Interviewer: The target is a bacterial DUF29 domain-containing protein: MCGALSRTHDRKASMTEPSPYTQADRDRWRQLILAKGKEVADKLERVLNNKNVSLEEISLFKDDEPAETKEKRLRRFLDHLMARLRKVEDPRFGYDTERGAFLSVPELDEMPWIDVEP

The starting binder is a nanobody, numbered sequentially along its chain: QVQLQESGGGLVQAGGSLRLSCAASGQTGGVNAMGWFRQAPGKEREFVALISRSGGVTYYADSVQGRFTISRDNAETTVYLQMNSLKPEDTAVYYCAAGEYYWLIDAEYFDYWGQGTQVTVSS

Predicted complex (target, then binder):
């Protein structure tokens, strides 16, 4: 019967770990999110002017709706990026609840807008 | 190096309408978003509405959705805020703001601000 109770405590302690990121990391991710937002907003302007655009790099949303127009999808992605910018200073930013750990700095450098937090 | 001048504020009865204008001058080449914020006494400045340089992208605060309309002239130098169905809660100083990012509504992303114009909605 020993052992089962200790696993519960380990999981709670893991969820309270301090963020491993520096302010320089957060500043870099902010700039990457801003740059991505500019790219997506430019695509939105093109769609609104009846131009064709590729959404391949925008398909990283897990809950995209199949019938959604390009305009609606681009607006949703911009809303997501805005929310990420507001959270970049949050101590839990980058915590992957399924993994039970913070993402590595290289993982966030590649995609600071990744949707992993609760 | 960008100057913003608001006009059109005043006193209006609840249920009434008012139209604000904001004229931009100076070096506006880097301005891709113009919009409106407001600040009531004792409250933080809050976002109201935003329009892109092209006029094709707009954002509204939930509190004004369906009542306020932001627009701009074809010369891209003047932005308007048509305020309909006004409520006492809309009473505030309204600030025109301009910035680079036409998809961000937080005040920190707006580099240029007008002096503000008072809107007072009486019951």
């Amino acid at each position: 019967m020993c052992g089962a109770l200790s696993r519960t405590h380990d999981r709670k302690a893991s969820m309270t770990e301090p963020s491993p990121y520096t302010q320089a990391d957060r500043d870099r991710w902010r700039q990457l999110i801003l740059a991505k937002g500019k790219e997506v907003a430019d695509k939105l302007e093109r769609v609104l002017n009846n131009k064709n655009v590729s959404l391949e790099e925008i398909s990283l949303f897990k809950d995209d709706e199949p019938a959604e127009t390009k305009e609606k999808r681009l607006r949703r992605f911009l809303d997501h990026l805005m929310a990420r910018l507001r959270k970049v200073e949050d101590p839990r930013f980058g915590y992957d609840t399924e993994r039970g750990a913070f993402l590595s700095v290289p993982e966030l450098d590649e995609m600071p807008w990744i949707d992993v937090e609760p | 190096q960008v100057q913003l001048q608001e006009s059109g504020g005043g006193l209006v009865q609840a249920g009434g309408s008012l139209r604000l204008s904001c004229a931009a001058s100076g070096q506006t080449g880097g301005v891709n978003a113009m919009g409106w914020f407001r600040q009531a006494p004792g409250k933080e400045r809050e976002f109201v509405a935003l329009i892109s340089r092209s006029g094709g992208v707009t954002y509204y605060a939930d509190s004004v959705q369906g009542r306020f309309t932001i627009s701009r002239d074809n010369a891209e130098t003047t932005v308007y805020l048509q305020m309909n169905s006004l409520k006492p809660e809309d009473t505030a100083v309204y600030y025109c703001a301009a910035g680079e990012y036409y998809w961000l509504i937080d005040a920190e992303y707006f580099d240029y601000w007008g002096q503000g114009t008072q809107v007072t909605v009486s019951s």

Where does it sit?

Designer: On target helices, where Leu34, Ala41, Leu48, Leu78, Met82 and Leu85 form a hydrophobic surface bordered by charged residues such as Glu45 and Arg86. The binder's CDR2 and CDR3 loops make the contacts. Every structure and outcome here is computed, not measured. We compare each candidate with the parent sequence, the best design so far.

Interviewer: Take Y59P in CDR2 with Y101I and I105L in CDR3. Is predicted binding up, down or flat?

Designer: Sharply down. In the parent, Tyr59 grazes the target, Tyr101 packs against target Leu34, and Ile105 against Met82. The candidate has no reliable pose. Proline may distort the backbone, but no mutation is isolated.

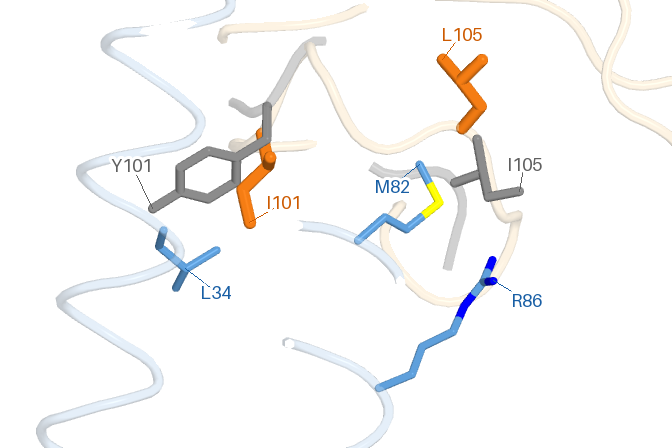
I105L and Y101I near target Leu34, Met82 and Arg86, with old side chains gray, new ones orange and target residues blue. Each close-up shows one of several predicted models, with close polar atoms joined by dashes; some don't hold up in repeat predictions, and the text doesn't count them.

Interviewer: Tighter or looser after W103T in CDR3?

Designer: Much looser in the prediction, with no dependable placement. Trp103 lies across target Leu34, Gly37, Ala41, Leu78, Leu81 and Leu85. The small glycine and alanine probably leave room for its broad ring, a space threonine cannot fill.

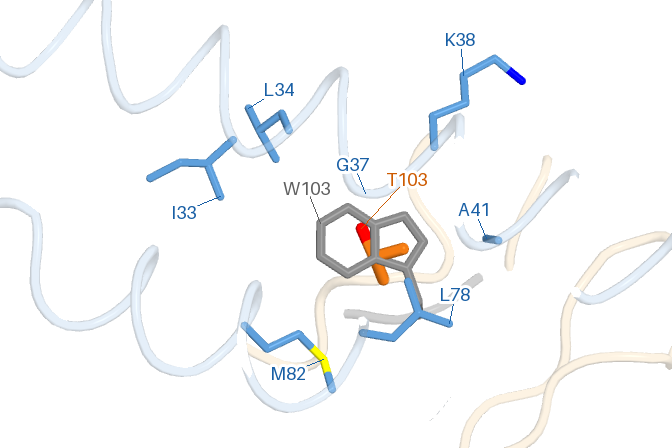
W103T amid target Leu34, Gly37, Ala41 and Leu78.

Interviewer: Is it a worse binder after Y101Q?

Designer: No, it is predicted to bind about the same. Glutamine only brushes target Leu34, but the binder's Leu104 trades target Leu85 for Leu34, perhaps compensating.

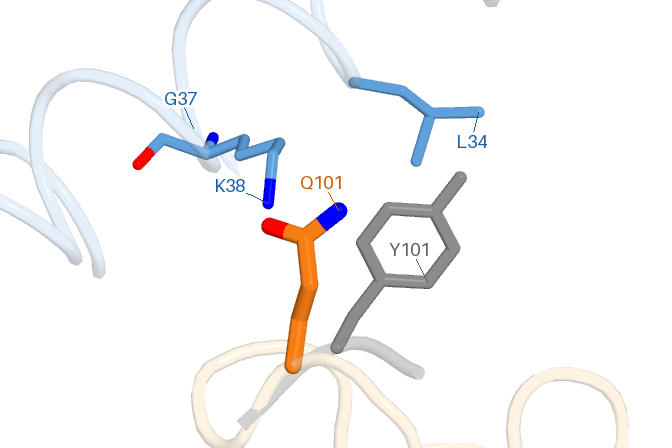
Y101Q beside target Leu34, Gly37 and Lys38.

Interviewer: Are Y102P, L104S and Y109H, all in CDR3, likely to hurt?

Designer: Yes, badly, by prediction. Tyr102 covers target Ala41 and Glu45 and hydrogen-bonds to Asp42, Leu104 meets target Met82 and Leu85, and Tyr109 bonds to target Arg30. With all three replaced, no convincing pose emerges. Polar serine seems ill-suited to that greasy patch, though the blame may be shared.

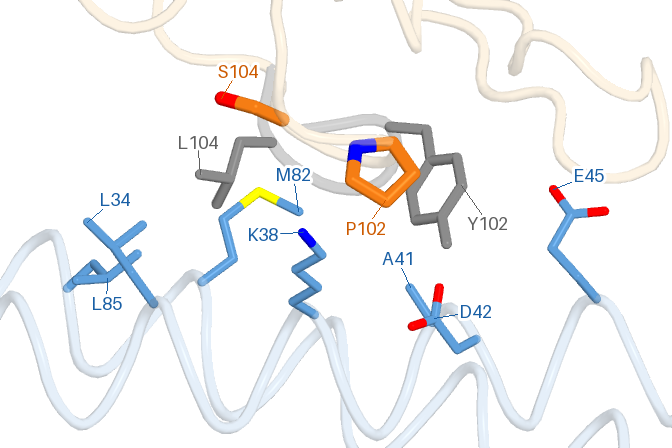
Y102P and L104S laid onto the parent's pose, near target Asp42, Glu45, Met82 and Leu85.

Interviewer: Suppose I'm ordering V57F, Y59F and L104R together. Better or worse than the parent?

Designer: Far worse, computationally, and the binder cannot be placed with confidence. Val57 and Tyr59 in CDR2 have only glancing contacts to lose. Arginine at 104 would bring charge against target Met82 and Leu85, one plausible cause.

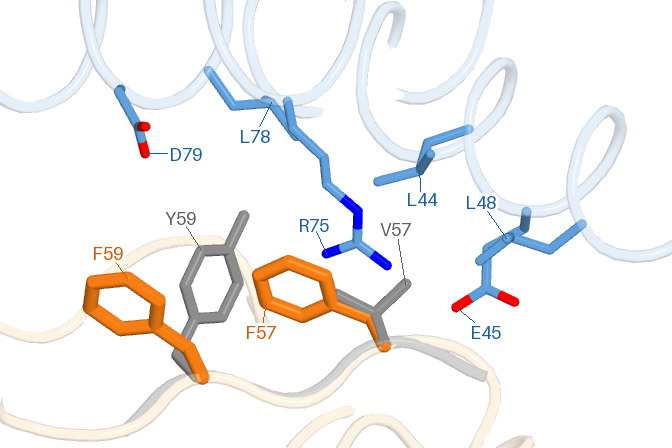
V57F and Y59F laid onto the parent's pose, near target Leu44, Leu48 and Leu78.

Interviewer: How would Y59G, L104P and I105F change engagement?

Designer: They greatly weaken modelled engagement. Pro104 and Phe105 still reach target Met82, but Gly59 makes no steady contact, Tyr101 shifts from target Leu34 to Lys38, and Trp103 loses target Ala41. The loop may be seated less well.

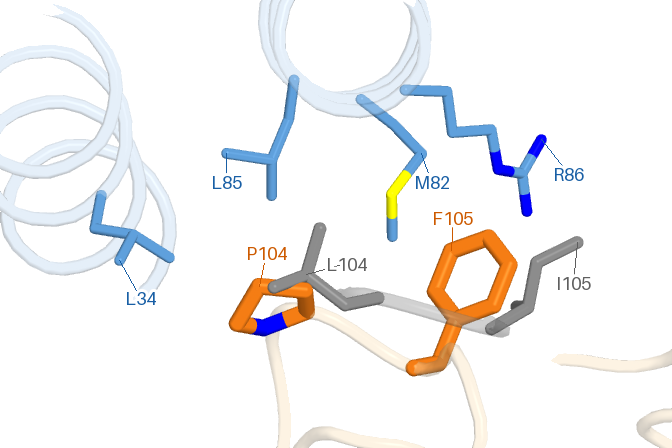
L104P and I105F near target Leu34, Met82 and Leu85.

Interviewer: G56L in CDR2: up, down or flat?

Designer: Up, in the prediction. Glycine hardly reaches target Leu48, while leucine packs against it. Added hydrophobic contact or a less flexible loop could explain the gain. This becomes the parent sequence.

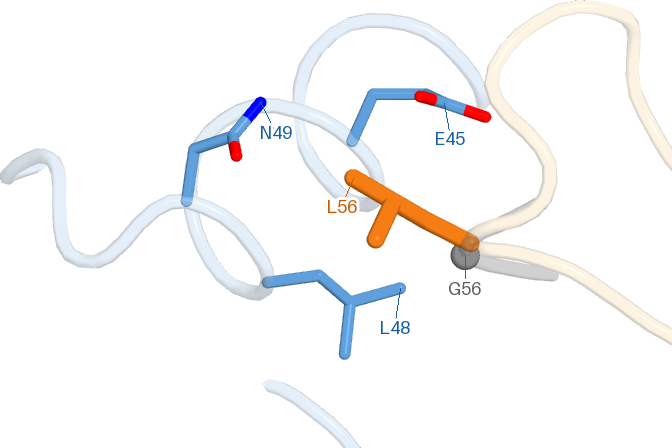
G56L beside target Glu45, Leu48 and Asn49.

Interviewer: Tighter or looser with L56N?

Designer: Neither, as modelled. Asparagine keeps the contact with target Leu48 and adds hydrogen bonds to Glu45 and Asn49. These may merely replace bonds to water. Leu56 stays.

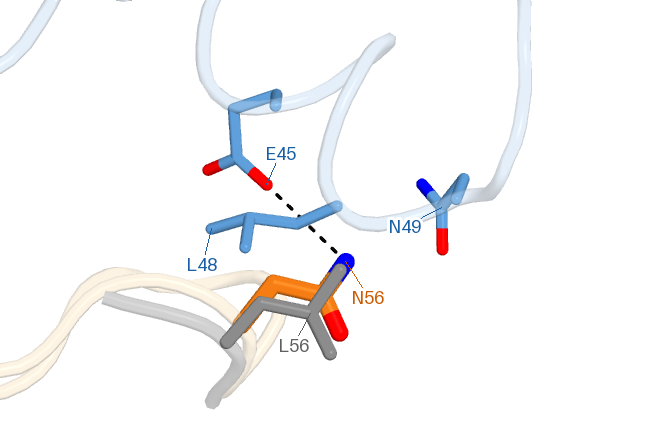
L56N beside target Glu45, Leu48 and Asn49.

Interviewer: Do L104I, I105G and D106P make a worse binder?

Designer: Yes, a much worse one is predicted. Positions 104 and 105 both lose their grip on target Met82. Pro106 reaches it instead, but forfeits aspartate's salt bridge to target Arg86. Either kind of loss could matter.

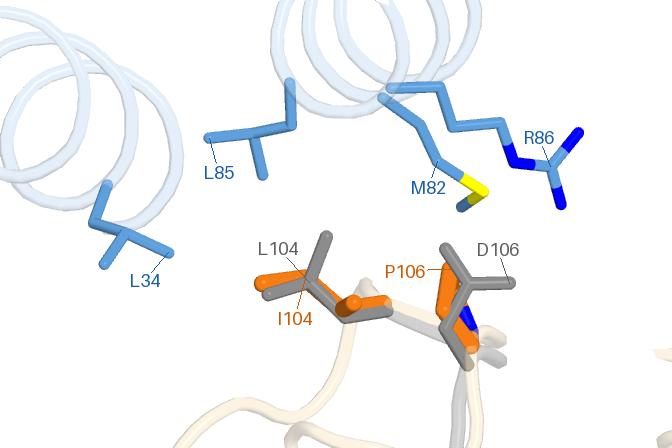
L104I and D106P near target Met82, Leu85 and Arg86.

Interviewer: Would S52F in CDR2, with W103S and Y109T, hurt the interaction?

Designer: Yes, the expected loss is severe, leaving no trustworthy pose. Ser52 gives up its hydrogen bond to target Glu45, while Tyr109 has little contact to lose. Given W103T, removing the tryptophan is my main suspect.

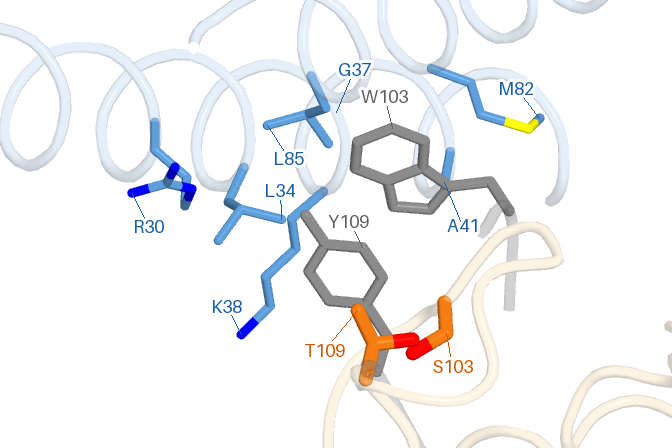
W103S and Y109T laid onto the parent's pose, near target Arg30, Leu34 and Leu85.

Interviewer: If I order L56S, is it better or worse?

Designer: About the same, by computation. Serine only skims target Leu48, so packing alone doesn't explain leucine's advantage over glycine. Perhaps having a side chain at all steadies the loop.

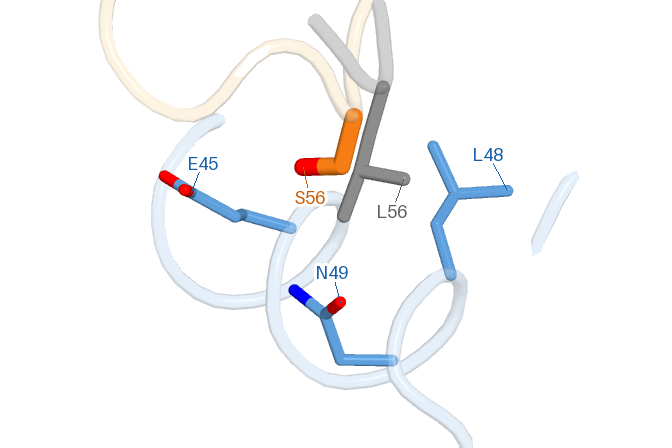
L56S beside target Glu45, Leu48 and Asn49.

Interviewer: What do A33G in CDR1, S54G in CDR2 and Y102N do to engagement?

Designer: They strengthen it in the model. Gly54 loses serine's hydrogen bond to target Glu45, but the backbone of the binder's Gly55 and Leu56 now bonds there. Asn102 gives up tyrosine's packing and bonds to target Asp42. Binder position 33 has no steady contact either way. CDR2 may settle closer, though no mutation earns individual credit. All three carry forward.

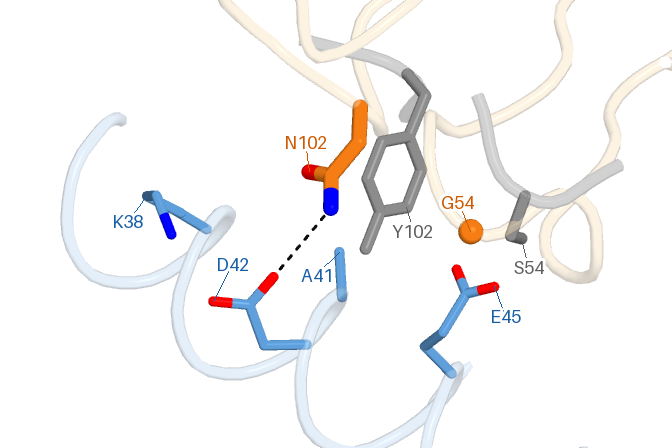
Y102N and S54G near target Ala41, Asp42 and Glu45.

Interviewer: S52R, G54R and Y109H: up, down or flat?

Designer: Predicted binding falls steeply. Arg52 forms salt bridges with target Asp42 and Glu45, but Arg54 contributes little, Leu56 loses packing on target Glu45 and Asn49, and His109 loses tyrosine's bond to target Arg30. The bulky arginines may crowd CDR2 despite their complementary charge.

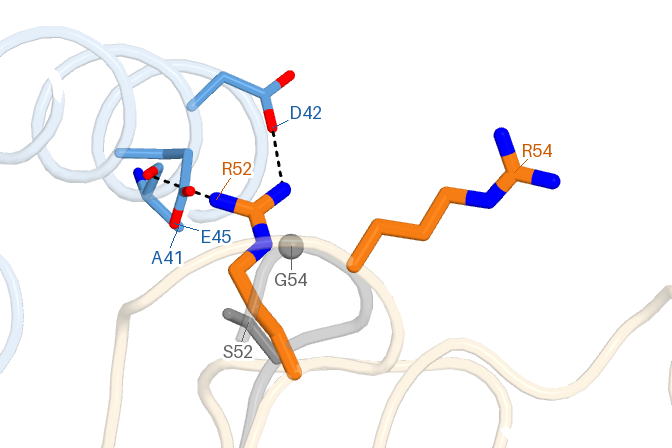
S52R and G54R near target Ala41, Asp42 and Glu45.

Interviewer: Is Y101F tighter or looser?

Designer: Neither, the model suggests. Phenylalanine rests on target Leu34 as tyrosine does, so the hydroxyl looks dispensable.

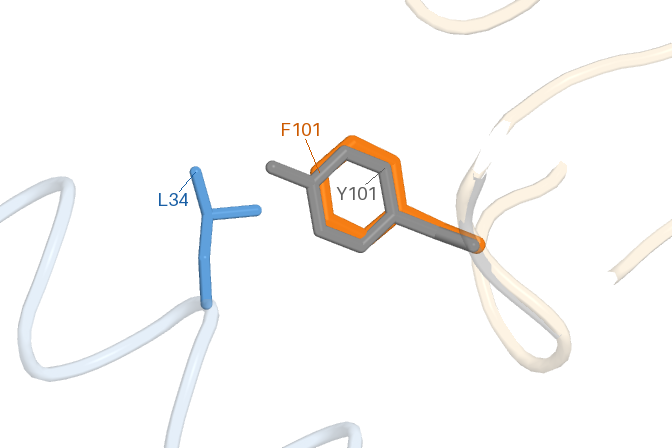
Y101F beside target Leu34.

Interviewer: Is L56M worse than the parent?

Designer: No, it should bind similarly. Methionine, also hydrophobic, keeps the backbone bond to target Glu45 and the packing against Glu45, Leu48 and Asn49.

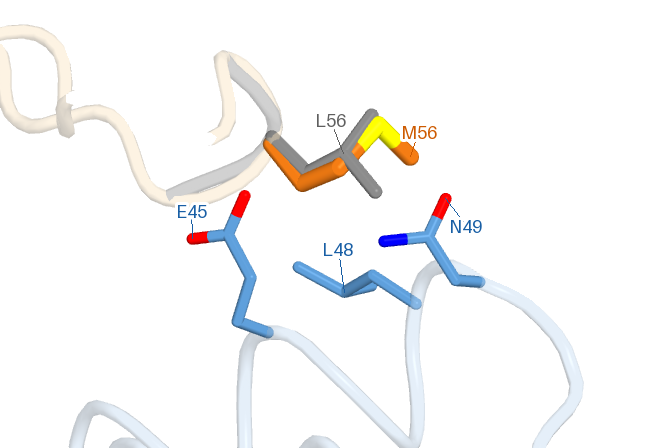
L56M beside target Glu45, Leu48 and Asn49.

Interviewer: Is M34T in CDR1, with S52G and V57I, likely to hurt?

Designer: No, the combination is predicted to help. Ile57 reaches target Ala41 and Leu44, where valine meets Leu44 and Glu45. Trp103 gains target Leu85, and Leu104 regains Met82. Meanwhile, hydrogen bonds from binder positions 52, 55, 56 and 102 disappear, and binder position 34 makes no steady contact. Better hydrophobic fit may outweigh the lost bonds. This is the new parent sequence.

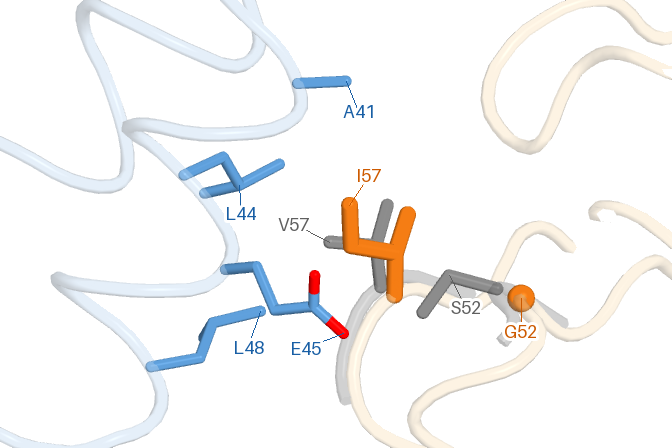
V57I and S52G near target Ala41, Leu44 and Glu45.

Interviewer: Would an order of T58S, W103N and D106E get me something better or worse?

Designer: Much worse in the calculations, with no credible pose. In the parent, Thr58's backbone bonds to target Arg75 and Asp106 pairs with target Arg86. Those two swaps are conservative, so I suspect asparagine's inability to cover tryptophan's hydrophobic footprint.

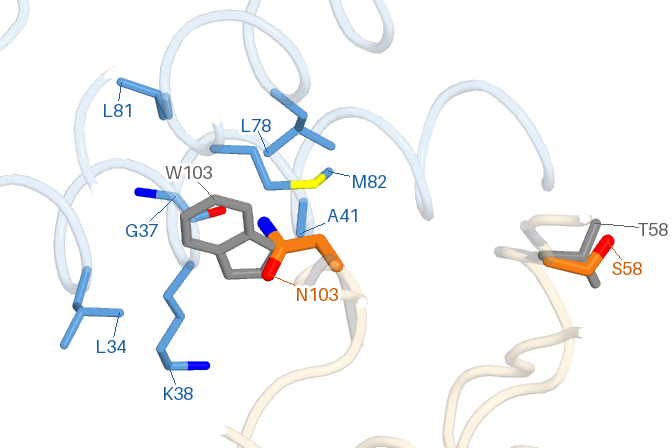
W103N and T58S laid onto the parent's pose, near target Leu34, Ala41 and Leu78.

Interviewer: How does G54S change engagement?

Designer: Predicted engagement is essentially unchanged. Ser54 and Asn102 gain hydrogen bonds to target Glu45, while Thr58 loses its bond to target Arg75, an apparently even trade. Gly54 stays.

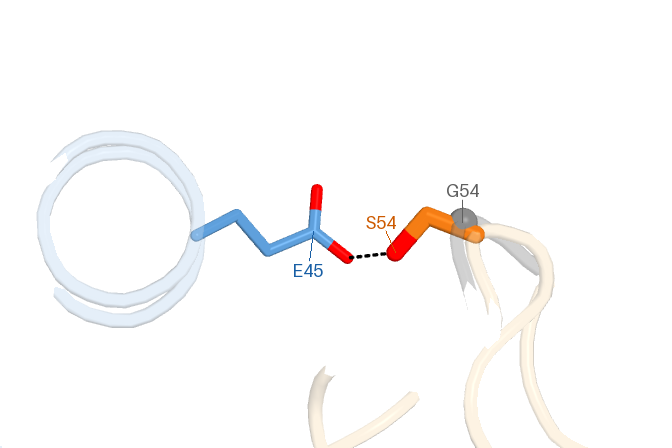
G54S beside target Glu45.

Interviewer: Which design is best overall?

Designer: The one carrying A33G, M34T, S52G, S54G, G56L, V57I and Y102N. Its modelled interface is confident, and it is predicted to bind far better than the start: QVQLQESGGGLVQAGGSLRLSCAASGQTGGVNGTGWFRQAPGKEREFVALIGRGGLITYYADSVQGRFTISRDNAETTVYLQMNSLKPEDTAVYYCAAGEYNWLIDAEYFDYWGQGTQVTVSS

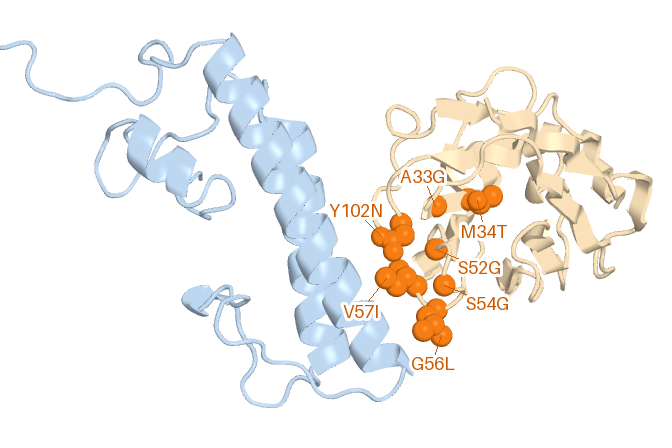
The final complex, with the target pale blue, the binder pale orange and side chains that differ from the start as orange spheres.

Interviewer: What does this target want from a binder?

Designer: The predictions favor a large aromatic anchor, Trp103, between the target's hydrophobic residues. Beside it they favor nonpolar Leu104 and Ile105 on target Met82, and Asp106 facing target Arg86, although those three change only in combinations.

In CDR2, they favor a side chain over glycine at 56, where leucine, methionine, asparagine and serine all serve. The best design also puts hydrophobic Ile57 against target Ala41 and Leu44, Tyr59 on target Met82, and small residues at 52 and 54. Binder position 101 tolerates phenylalanine or glutamine.

They argue against small polar residues at 103 and, less directly, against bulk at 52, charge at 104 and prolines in the contact loops. Extra hydrogen bonds or salt bridges around target Glu45 are no guarantee of stronger predicted binding.